The surface of the target covered by the binder is mostly helical, mixing hydrophobic and polar side chains, with neighboring strands and loops completing the site. The target is the plasmid stabilization system protein ParE from Anaeroplasma, possibly a single domain of it, and the binder is a nanobody. All structures and changes in binding described here come from computation, and none is confirmed by measurement.

Target sequence: MHYKIEYSSIAENSLNEIYDYISNVLLGPRAAQIITLGIMSTINSLSELPKRNKLCDEIFLKNKNIRSTHFKNFKILYYIDDNSSTITIVNIFYSKRNINIVII

Starting nanobody: QVQLQESGGGLVQAGDSLRLSCAASGRTSSINLMGWFRQAPGKEREFVAASGSLTLMRDSVKGRFTISRNNAKNTVYLQMNSLKPEDTAVYYCVAVVVRRGDSSYDNDIILYWGQGTQVTVSS

Computed backbone of the complex, before any changes:
């Protein structure tokens, strides 16, 4: 079963901010394109993962049925509405391994 | 291993429509996402639209362009309506293959690009 994927306004803004930061500050437009396509492709694969959904380890996200996946150091938070067969992307953000700061 | 062939570009007048096509061949079962980028003279290549199990559109073309995909033919289309001179560019098809690592932190992508098709919109 294929789920429809929708982006929250927060997630859309985050994706644009990630693109702009990588493009203008870090590695340039080519790296920004690659990272953005990687994030989008990872999100796209969620529609075909009904048996692979994982809840977040963080208790406050787990209690809200928030799931996570990653592309490189970018964490993608989402939830599933089975009644509408819809996945909502809640947020996307940079998340280093061994993270000292969590921004939600 | 994935080859892309674009078609449908050309010279048109402002307000006209064009439909671009991109057919994928080779190891097409590995394609996760297909989409379109464009590059105007003197500018960076920029994202236009992507289609797979979801659709994402650049804001400047939203409402004028439509992306669609025929999965049986491994073909993506870009319907471009109400064309403007600022839409003049070489349009590139892209296919995205995910290379999965041992964990989600190790995933990467492989991009396959077409050779591009010129769209020129005169005022």
């Amino acid at each position: 079963m294929h789920y429809k994927i929708e982006y929250s306004s927060i997630a859309e803004n985050s994706l644009n901010e990630i693109y702009d930061y990588i493009s203008n500050v870090l590695l340039g437009p080519r790296a920004a394109q690659i990272i953005t396509l990687g994030i989008m492709s990872t999100i796209n694969s969620l529609s075909e993962l009904p048996k692979r959904n994982k809840l977040c380890d963080e208790i406050f996200l787990k209690n809200k049925n928030i799931r996570s996946t990653h592309f490189k150091n970018f964490k993608i938070l989402y939830y599933i509405d089975d009644n509408s067969s819809t996945i909502t992307i809640v947020n996307i953000f940079y998340s280093k391994r061994n993270i000292n700061i969590v921004i939600i | 291993q994935v080859q892309l062939q674009e078609s449908g570009g050309g010279l048109v007048q402002a307000g006209d429509s064009l439909r671009l096509s991109c057919a994928a061949s080779g190891r097409t079962s590995s394609i996760n996402l297909m989409g379109w980028f464009r590059q105007a003279p003197g500018k960076e290549r920029e994202f236009v639209a992507a289609s797979g199990s979801l659709t994402l559109m650049r804001d400047s073309v939203k409402g004028r362009f439509t992306i669609s995909r025929n999965n049986a033919k491994n073909t993506v289309y870009l319907q471009m309506n109400s064309l403007k001179p600022e839409d003049t560019a070489v349009y590139y098809c892209v296919a995205v293959v995910v290379r999965r690592g041992d964990s989600s932190y190790d995933n990467d992508i492989i991009l396959y690009w077409g050779q591009g098709t010129q769209v020129t919109v005169s005022s």

Numbering runs sequentially along each chain and follows no antibody scheme. Edits are always in the binder, and each mutant is made from and compared with the template, the best design so far.

Binder S53, in CDR2, hydrogen-bonds to target S47 and, through its backbone, to target N44. What does S53Y do?

Prediction: The edit is predicted to boost binding, and the mutant becomes the template. The tyrosine keeps the backbone bond, packs against target H2, N44 and S47, and hydrogen-bonds to H2. Its ring probably covers surface that serine is too short to reach.

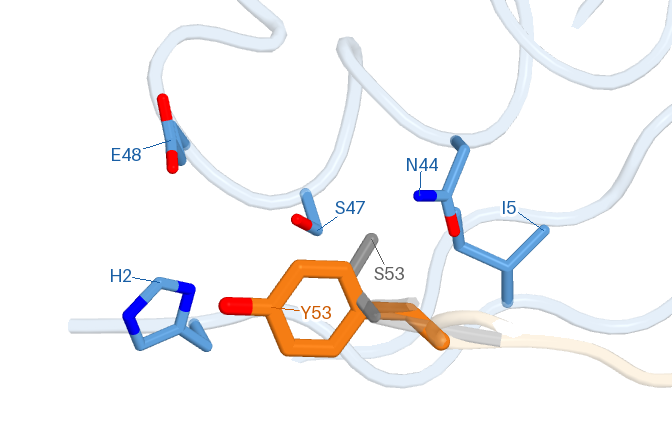
Binder edit S53Y near target H2, N44 and S47, with the old side chain gray, the new one orange and target residues blue. The close-ups each come from a single predicted structure, whose polar contacts are dashed; the discussion ignores those that don't recur across predictions.

Binder D59 in CDR2 has no steady contact, and V98 in CDR3 only grazes target S41. How does D59L+V98L fare?

Prediction: The modelled interaction gets stronger, and both edits enter the template. The leucine at 59 packs against target N16 and the one at 98 against S41. Added nonpolar contact may explain the gain, but neither edit can be credited alone.

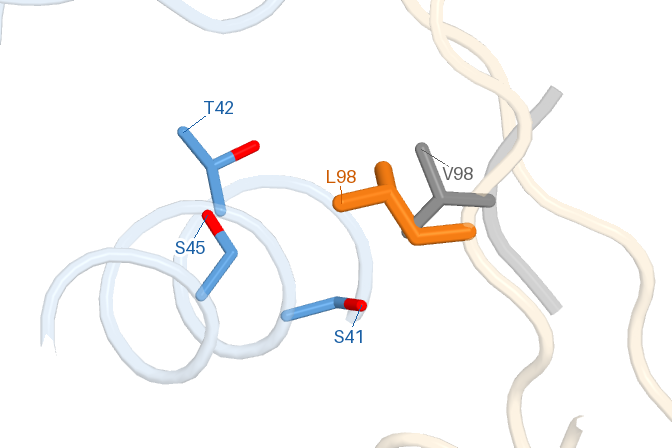
Binder edit V98L with target S41, T42 and S45.

In CDR3, binder S103 makes no lasting contact, while I109 lies against target I34, L37, G38 and F71. What follows from S103T+I109G?

Prediction: Predicted affinity decreases. Neither new residue holds a contact, and binder R100 and Y105 lose their hydrogen bonds to the target. Glycine has no side chain to cover the hydrophobic patch, which makes it the likelier cause.

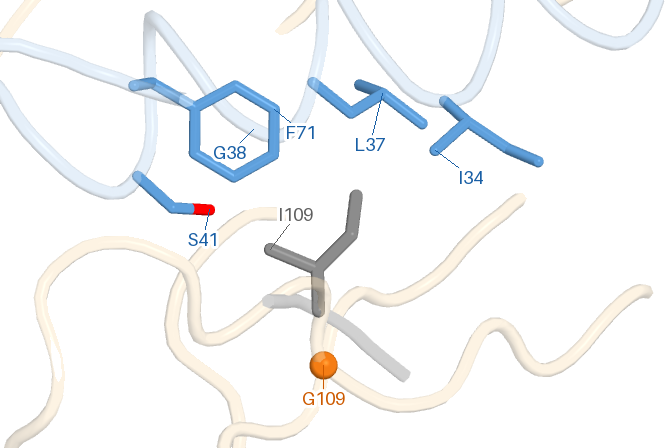
Binder edit I109G with target I34, L37, G38 and F71.

Binder L33 in CDR1 rests on target M40, and L54 in CDR2 on target I5, Y7 and I43. What is expected of L33R+L54I?

Prediction: The pair is strongly disfavored by the calculation. No reliable pose emerges, so the new contacts are unknown. A charge forced against methionine is a plausible problem, though the altered branching at 54 could contribute.

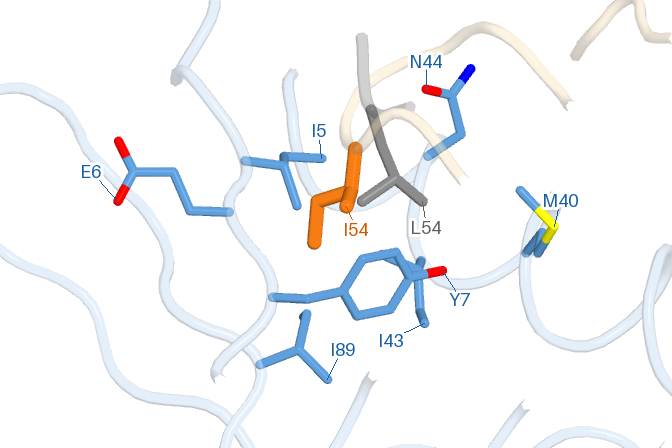
Binder edit L54I, with the mutant laid onto the template's pose, near target I5, Y7 and I43.

In CDR3, binder R100 hydrogen-bonds to target S45 but sits near the like charge of target R52, and binder L111 touches target L37. Does R100F+L111F help or hurt?

Prediction: It is predicted to diminish binding. One ring packs against target S45 and R52, the other against I34 and L37, but the binder's framework loses contact with target Y19 and P29. The bulkier residues may shift the binder enough to outweigh relief of the repulsion.

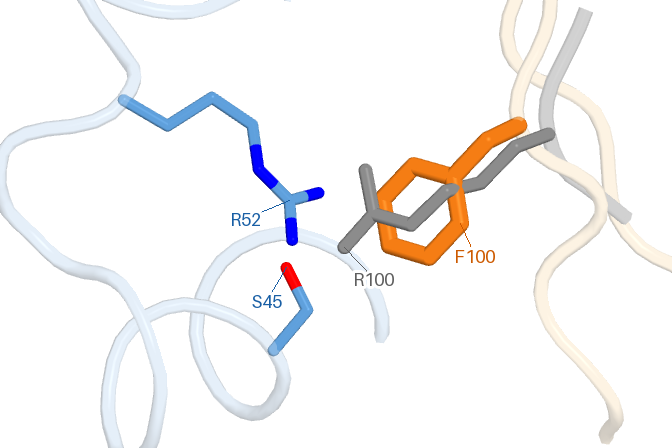
Binder edit R100F with target S45 and R52.

Binder S104 in CDR3 both touches and hydrogen-bonds to target H70. What happens with S104P?

Prediction: Predicted affinity is about the same, and the template stays. Proline only brushes H70 and nearby target residues, so the serine's hydrogen bond appears dispensable.

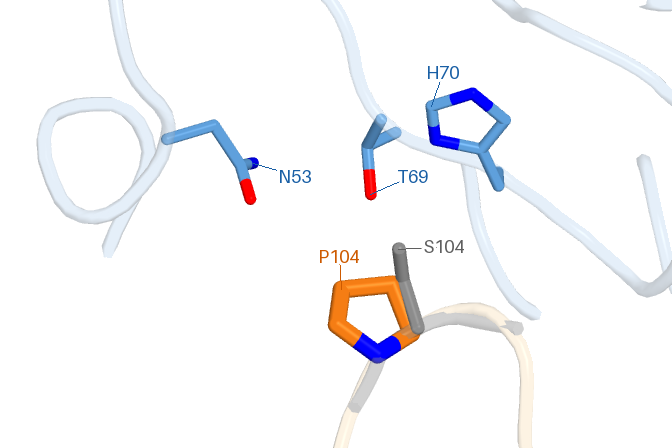
Binder edit S104P with target N53, T69 and H70.

Further along CDR3, binder N107 skims target H70, F71 and K72, and binder D108 forms a salt bridge with K72. What does N107G+D108N do?

Prediction: The modelled interaction gets weaker. Glycine makes only faint contact, the salt bridge disappears, and binder R100 and Y105 lose their hydrogen bonds to the target. Those wider losses suggest a disturbed loop, perhaps loosened by glycine.

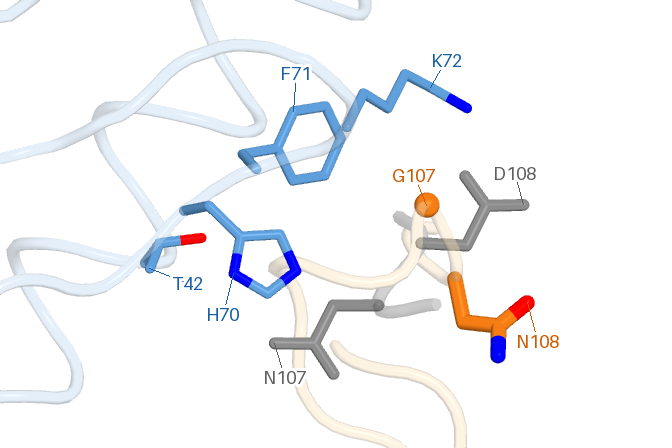
Binder edits N107G and D108N with target H70, F71 and K72.

Binder V96 in CDR3 touches target L37, part of the patch that binder I109 also covers. How does V96A+I109Y compare?

Prediction: Predicted affinity decreases sharply, and no dependable pose is found. Alanine may leave a gap, or tyrosine may bring a hydroxyl into nonpolar surroundings; the two effects cannot be separated.

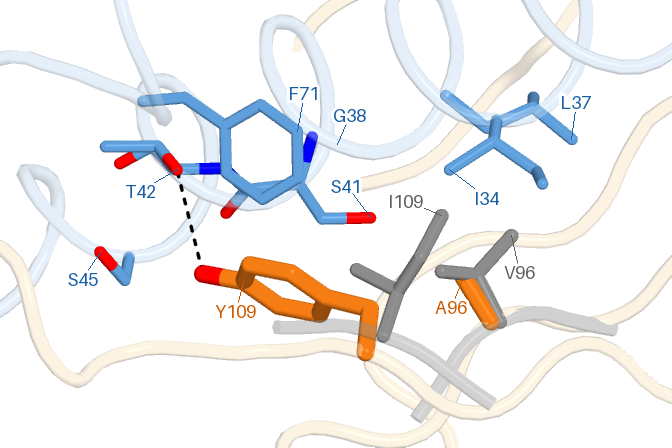
Binder edits I109Y and V96A with target I34, L37, G38 and F71.

Binder Y53 contacts target H2, N44 and S47, whereas binder N107 scarcely reaches the target. What comes of Y53L+N107L?

Prediction: The calculation has no clear preference, so the template is kept. The leucine at 53 retains the backbone bond to target N44 and packs against I5 and N44, while the one at 107 meets target T42. These contacts may offset those lost with the tyrosine.

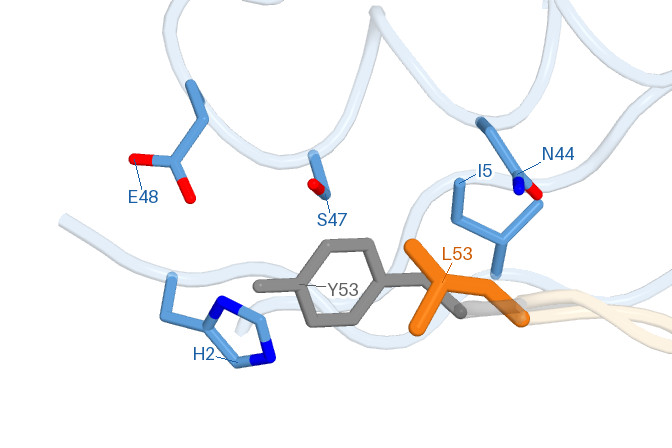
Binder edit Y53L with target H2, I5, N44 and S47.

Binder D108 pairs with the opposite charge of target K72. What is the effect of D108S?

Prediction: Modelled binding is essentially unchanged, and the edit is not adopted. Serine only grazes target F71 and K72. The salt bridge evidently adds little, so its loss alone is unlikely to explain N107G+D108N.

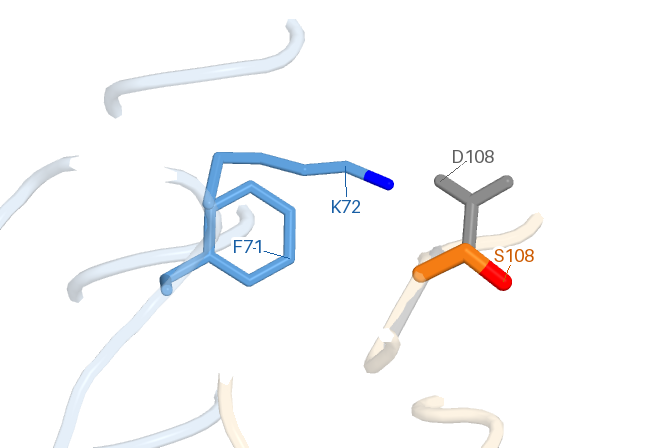
Binder edit D108S with target F71 and K72.

Binder N32 in CDR1 touches and hydrogen-bonds to target S41, and its backbone bonds to target N44. What does N32D change?

Prediction: Predicted affinity holds level, leaving the template in place. Aspartate keeps only the backbone bond, while binder L33 gains contact with target S41 and N44, possibly compensating.

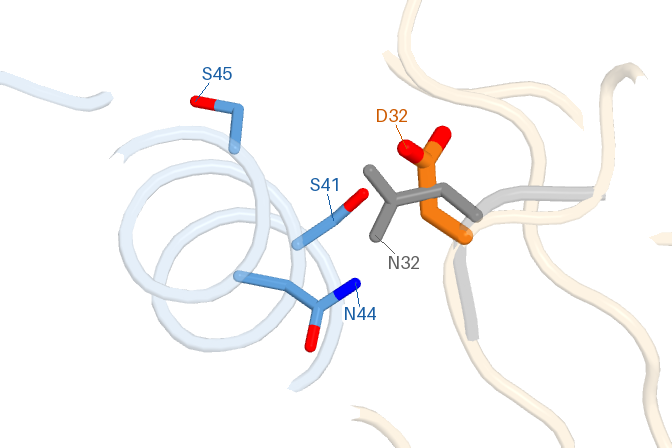
Binder edit N32D with target S41, N44 and S45.

Binder L54 lies against target I5, Y7 and I43, and binder S104 bonds to target H70. How does L54R+S104Q fare?

Prediction: This mutant is disfavored by the calculation. Glutamine preserves the H70 contacts, but arginine keeps only Y7, and the binder's framework loses contact with target Y19 and P29. A long, charged side chain probably suits the hydrophobic site at 54 poorly.

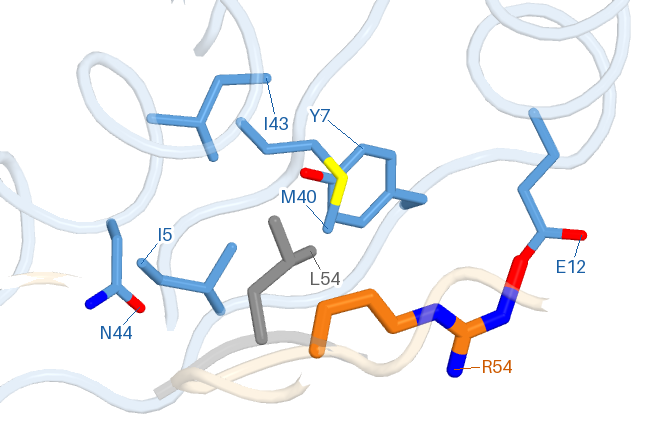
Binder edit L54R with target I5, Y7 and I43.

Binder L56 in CDR2 reaches target Y7, E12, L15 and M40, and binder V96 touches target L37. What is expected of L56V+V96I?

Prediction: Computed binding barely moves, and the template stands. The shorter residue at 56 retains only M40, while isoleucine still packs against L37. Both edits preserve hydrophobic character, which may be why they are tolerated.

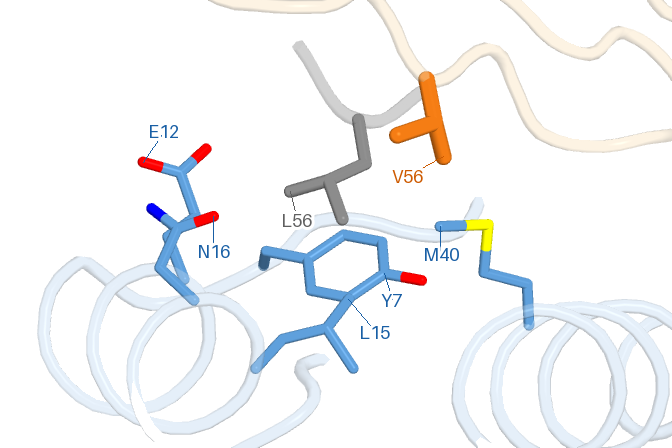
Binder edit L56V with target Y7, E12, L15 and M40.

Binder R58 in CDR2 forms a salt bridge with target D20, and binder L98 rests on target S41. What does R58W+L98P do?

Prediction: The modelled interaction is about as strong as before, so neither edit is kept. Tryptophan trades the salt bridge for packing against target L15, and proline makes just slight contact with S41. Neither original contact seems essential, though gains could mask losses.

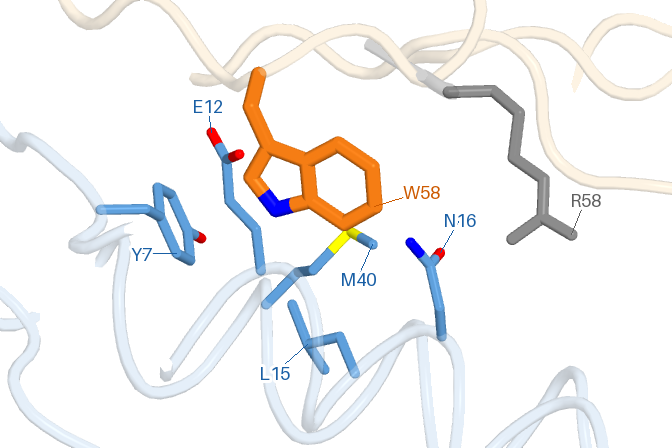
Binder edit R58W, with the old binder laid onto the new pose, near target Y7, E12 and L15.

Binder N32 contacts target S41 and N44, and binder V96 sits against target L37. What happens with N32D+V96L?

Prediction: The pair is predicted to diminish binding greatly. Aspartate hardly touches the target, leucine extends to S41 as well as L37, and binder R100 loses its bond to target S45. Since N32D alone is neutral, V96L is implicated, by itself or in combination. Position 96 may need the branching next to the backbone that valine and isoleucine share.

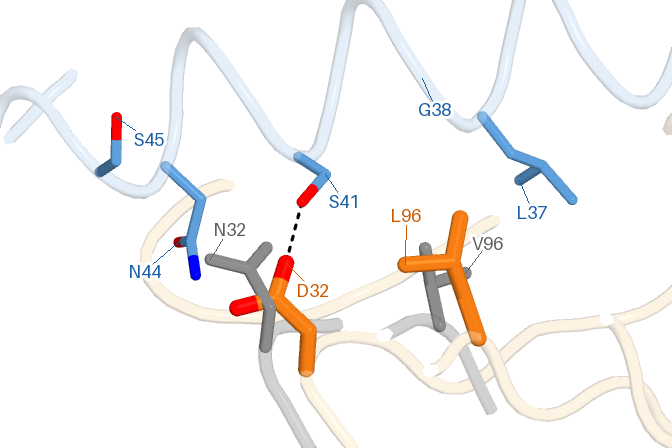
Binder edits N32D and V96L with target L37, S41 and N44.

In CDR2, binder T55 has no steady partner, and binder L59 touches target N16. How does T55V+L59D compare?

Prediction: There is little change in predicted affinity, and the template remains. Valine makes no lasting contact, the restored aspartate lies near the like charge of target E12, and binder R58 loses its salt bridge. The contacts do not explain why this costs so little.

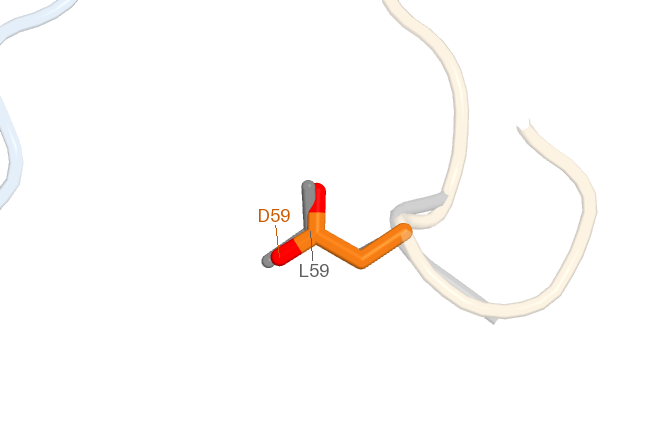
Binder edit L59D, with the old binder laid onto the new pose and no target residue close enough to draw.

Binder A50 in CDR2 touches target M40, while binder L54 packs against target I5, Y7 and I43. What follows from A50L+L54G?

Prediction: The mutant is favored by the calculation and becomes the template. The new leucine covers target L37 and M40. Glycine makes little contact, but its neighbor Y53 now packs against target I5 and forms a backbone-to-backbone hydrogen bond with it. Leucine may fill spare space while glycine lets the loop approach the target's strand, though neither edit is tested alone.

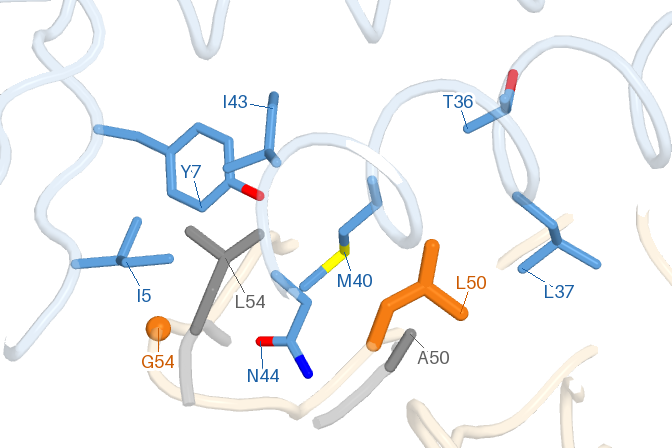
Binder edits L54G and A50L with target I5, Y7, L37 and M40.

Binder L98 touches target S41, and binder I109 now covers target I34, L37 and G38. What does L98V+I109F do?

Prediction: The calculation rates it about even with the template, which is retained. Valine only brushes S41, while phenylalanine covers the same patch as isoleucine and adds target F71. A ring apparently fits at 109, so size alone is unlikely to explain V96A+I109Y.

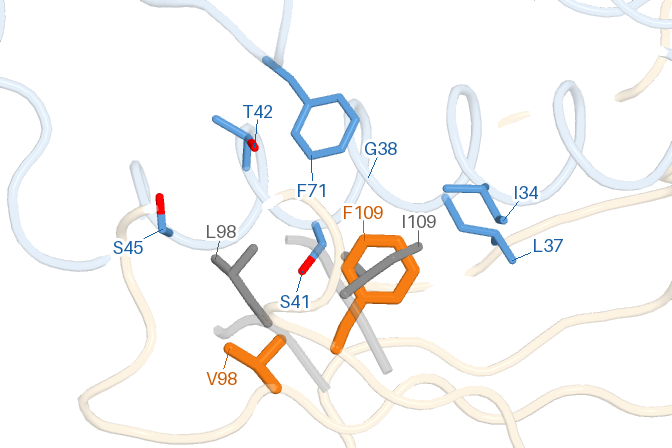
Binder edits I109F and L98V with target I34, L37, G38, S41 and F71.

Binder L56 lies against target E12, L15 and M40, and binder V96 against target L37. What is the effect of L56F+V96D?

Prediction: The modelled interaction gets much weaker. Phenylalanine keeps the leucine's contacts and adds target Y7, while aspartate gives up L37 for a hydrogen bond to target S41. A charge beside the hydrophobic patch is the likelier cause, although the ring may share the blame.

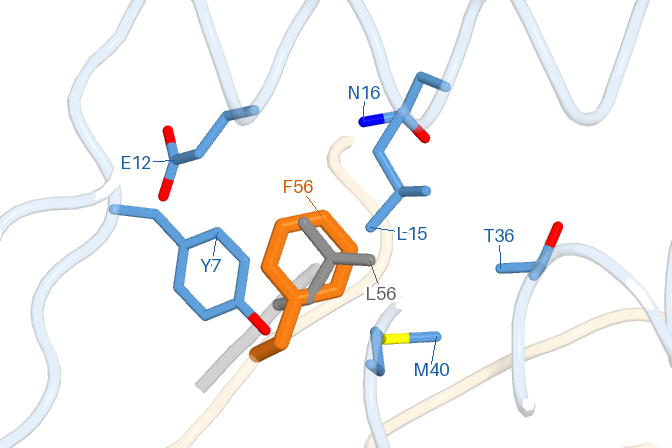
Binder edit L56F with target Y7, E12, L15 and M40.

The best design overall carries A50L+S53Y+L54G+D59L+V98L. Its predicted binding is far stronger than that of the starting nanobody, and its interface is modelled with moderate confidence.

Final nanobody: QVQLQESGGGLVQAGDSLRLSCAASGRTSSINLMGWFRQAPGKEREFVALSGYGTLMRLSVKGRFTISRNNAKNTVYLQMNSLKPEDTAVYYCVAVVLRRGDSSYDNDIILYWGQGTQVTVSS

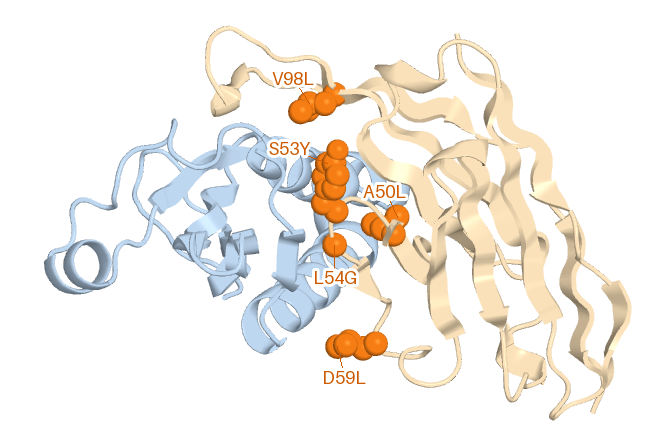
The final complex, with the target pale blue, the binder pale orange and side chains that differ from the start as orange spheres.

The predictions favor hydrophobic cover for the target's helical surface around I34, L37 and M40. Binder L33, F37, L50, V96, I109 and L111 provide it, with L56 alongside and framework F47 against target N16 and Y19. Position 96 appears the most selective, suiting valine or isoleucine, while 109 accepts isoleucine or phenylalanine. In CDR2, the calculation favors a large side chain at 53, with tyrosine the one edit shown to help alone, and leucine at 50 together with glycine at 54. Leucines at 59 and 98 are favored as a pair, yet each can be replaced in some mutant at little predicted cost.

The salt bridges from binder 58 and 108 and the hydrogen bond from 104 look optional. The features to avoid, all inferred from paired edits, are a charge at binder 33, 54 or 96, alanine or leucine at 96, glycine at 107 or 109, and phenylalanines at both 100 and 111.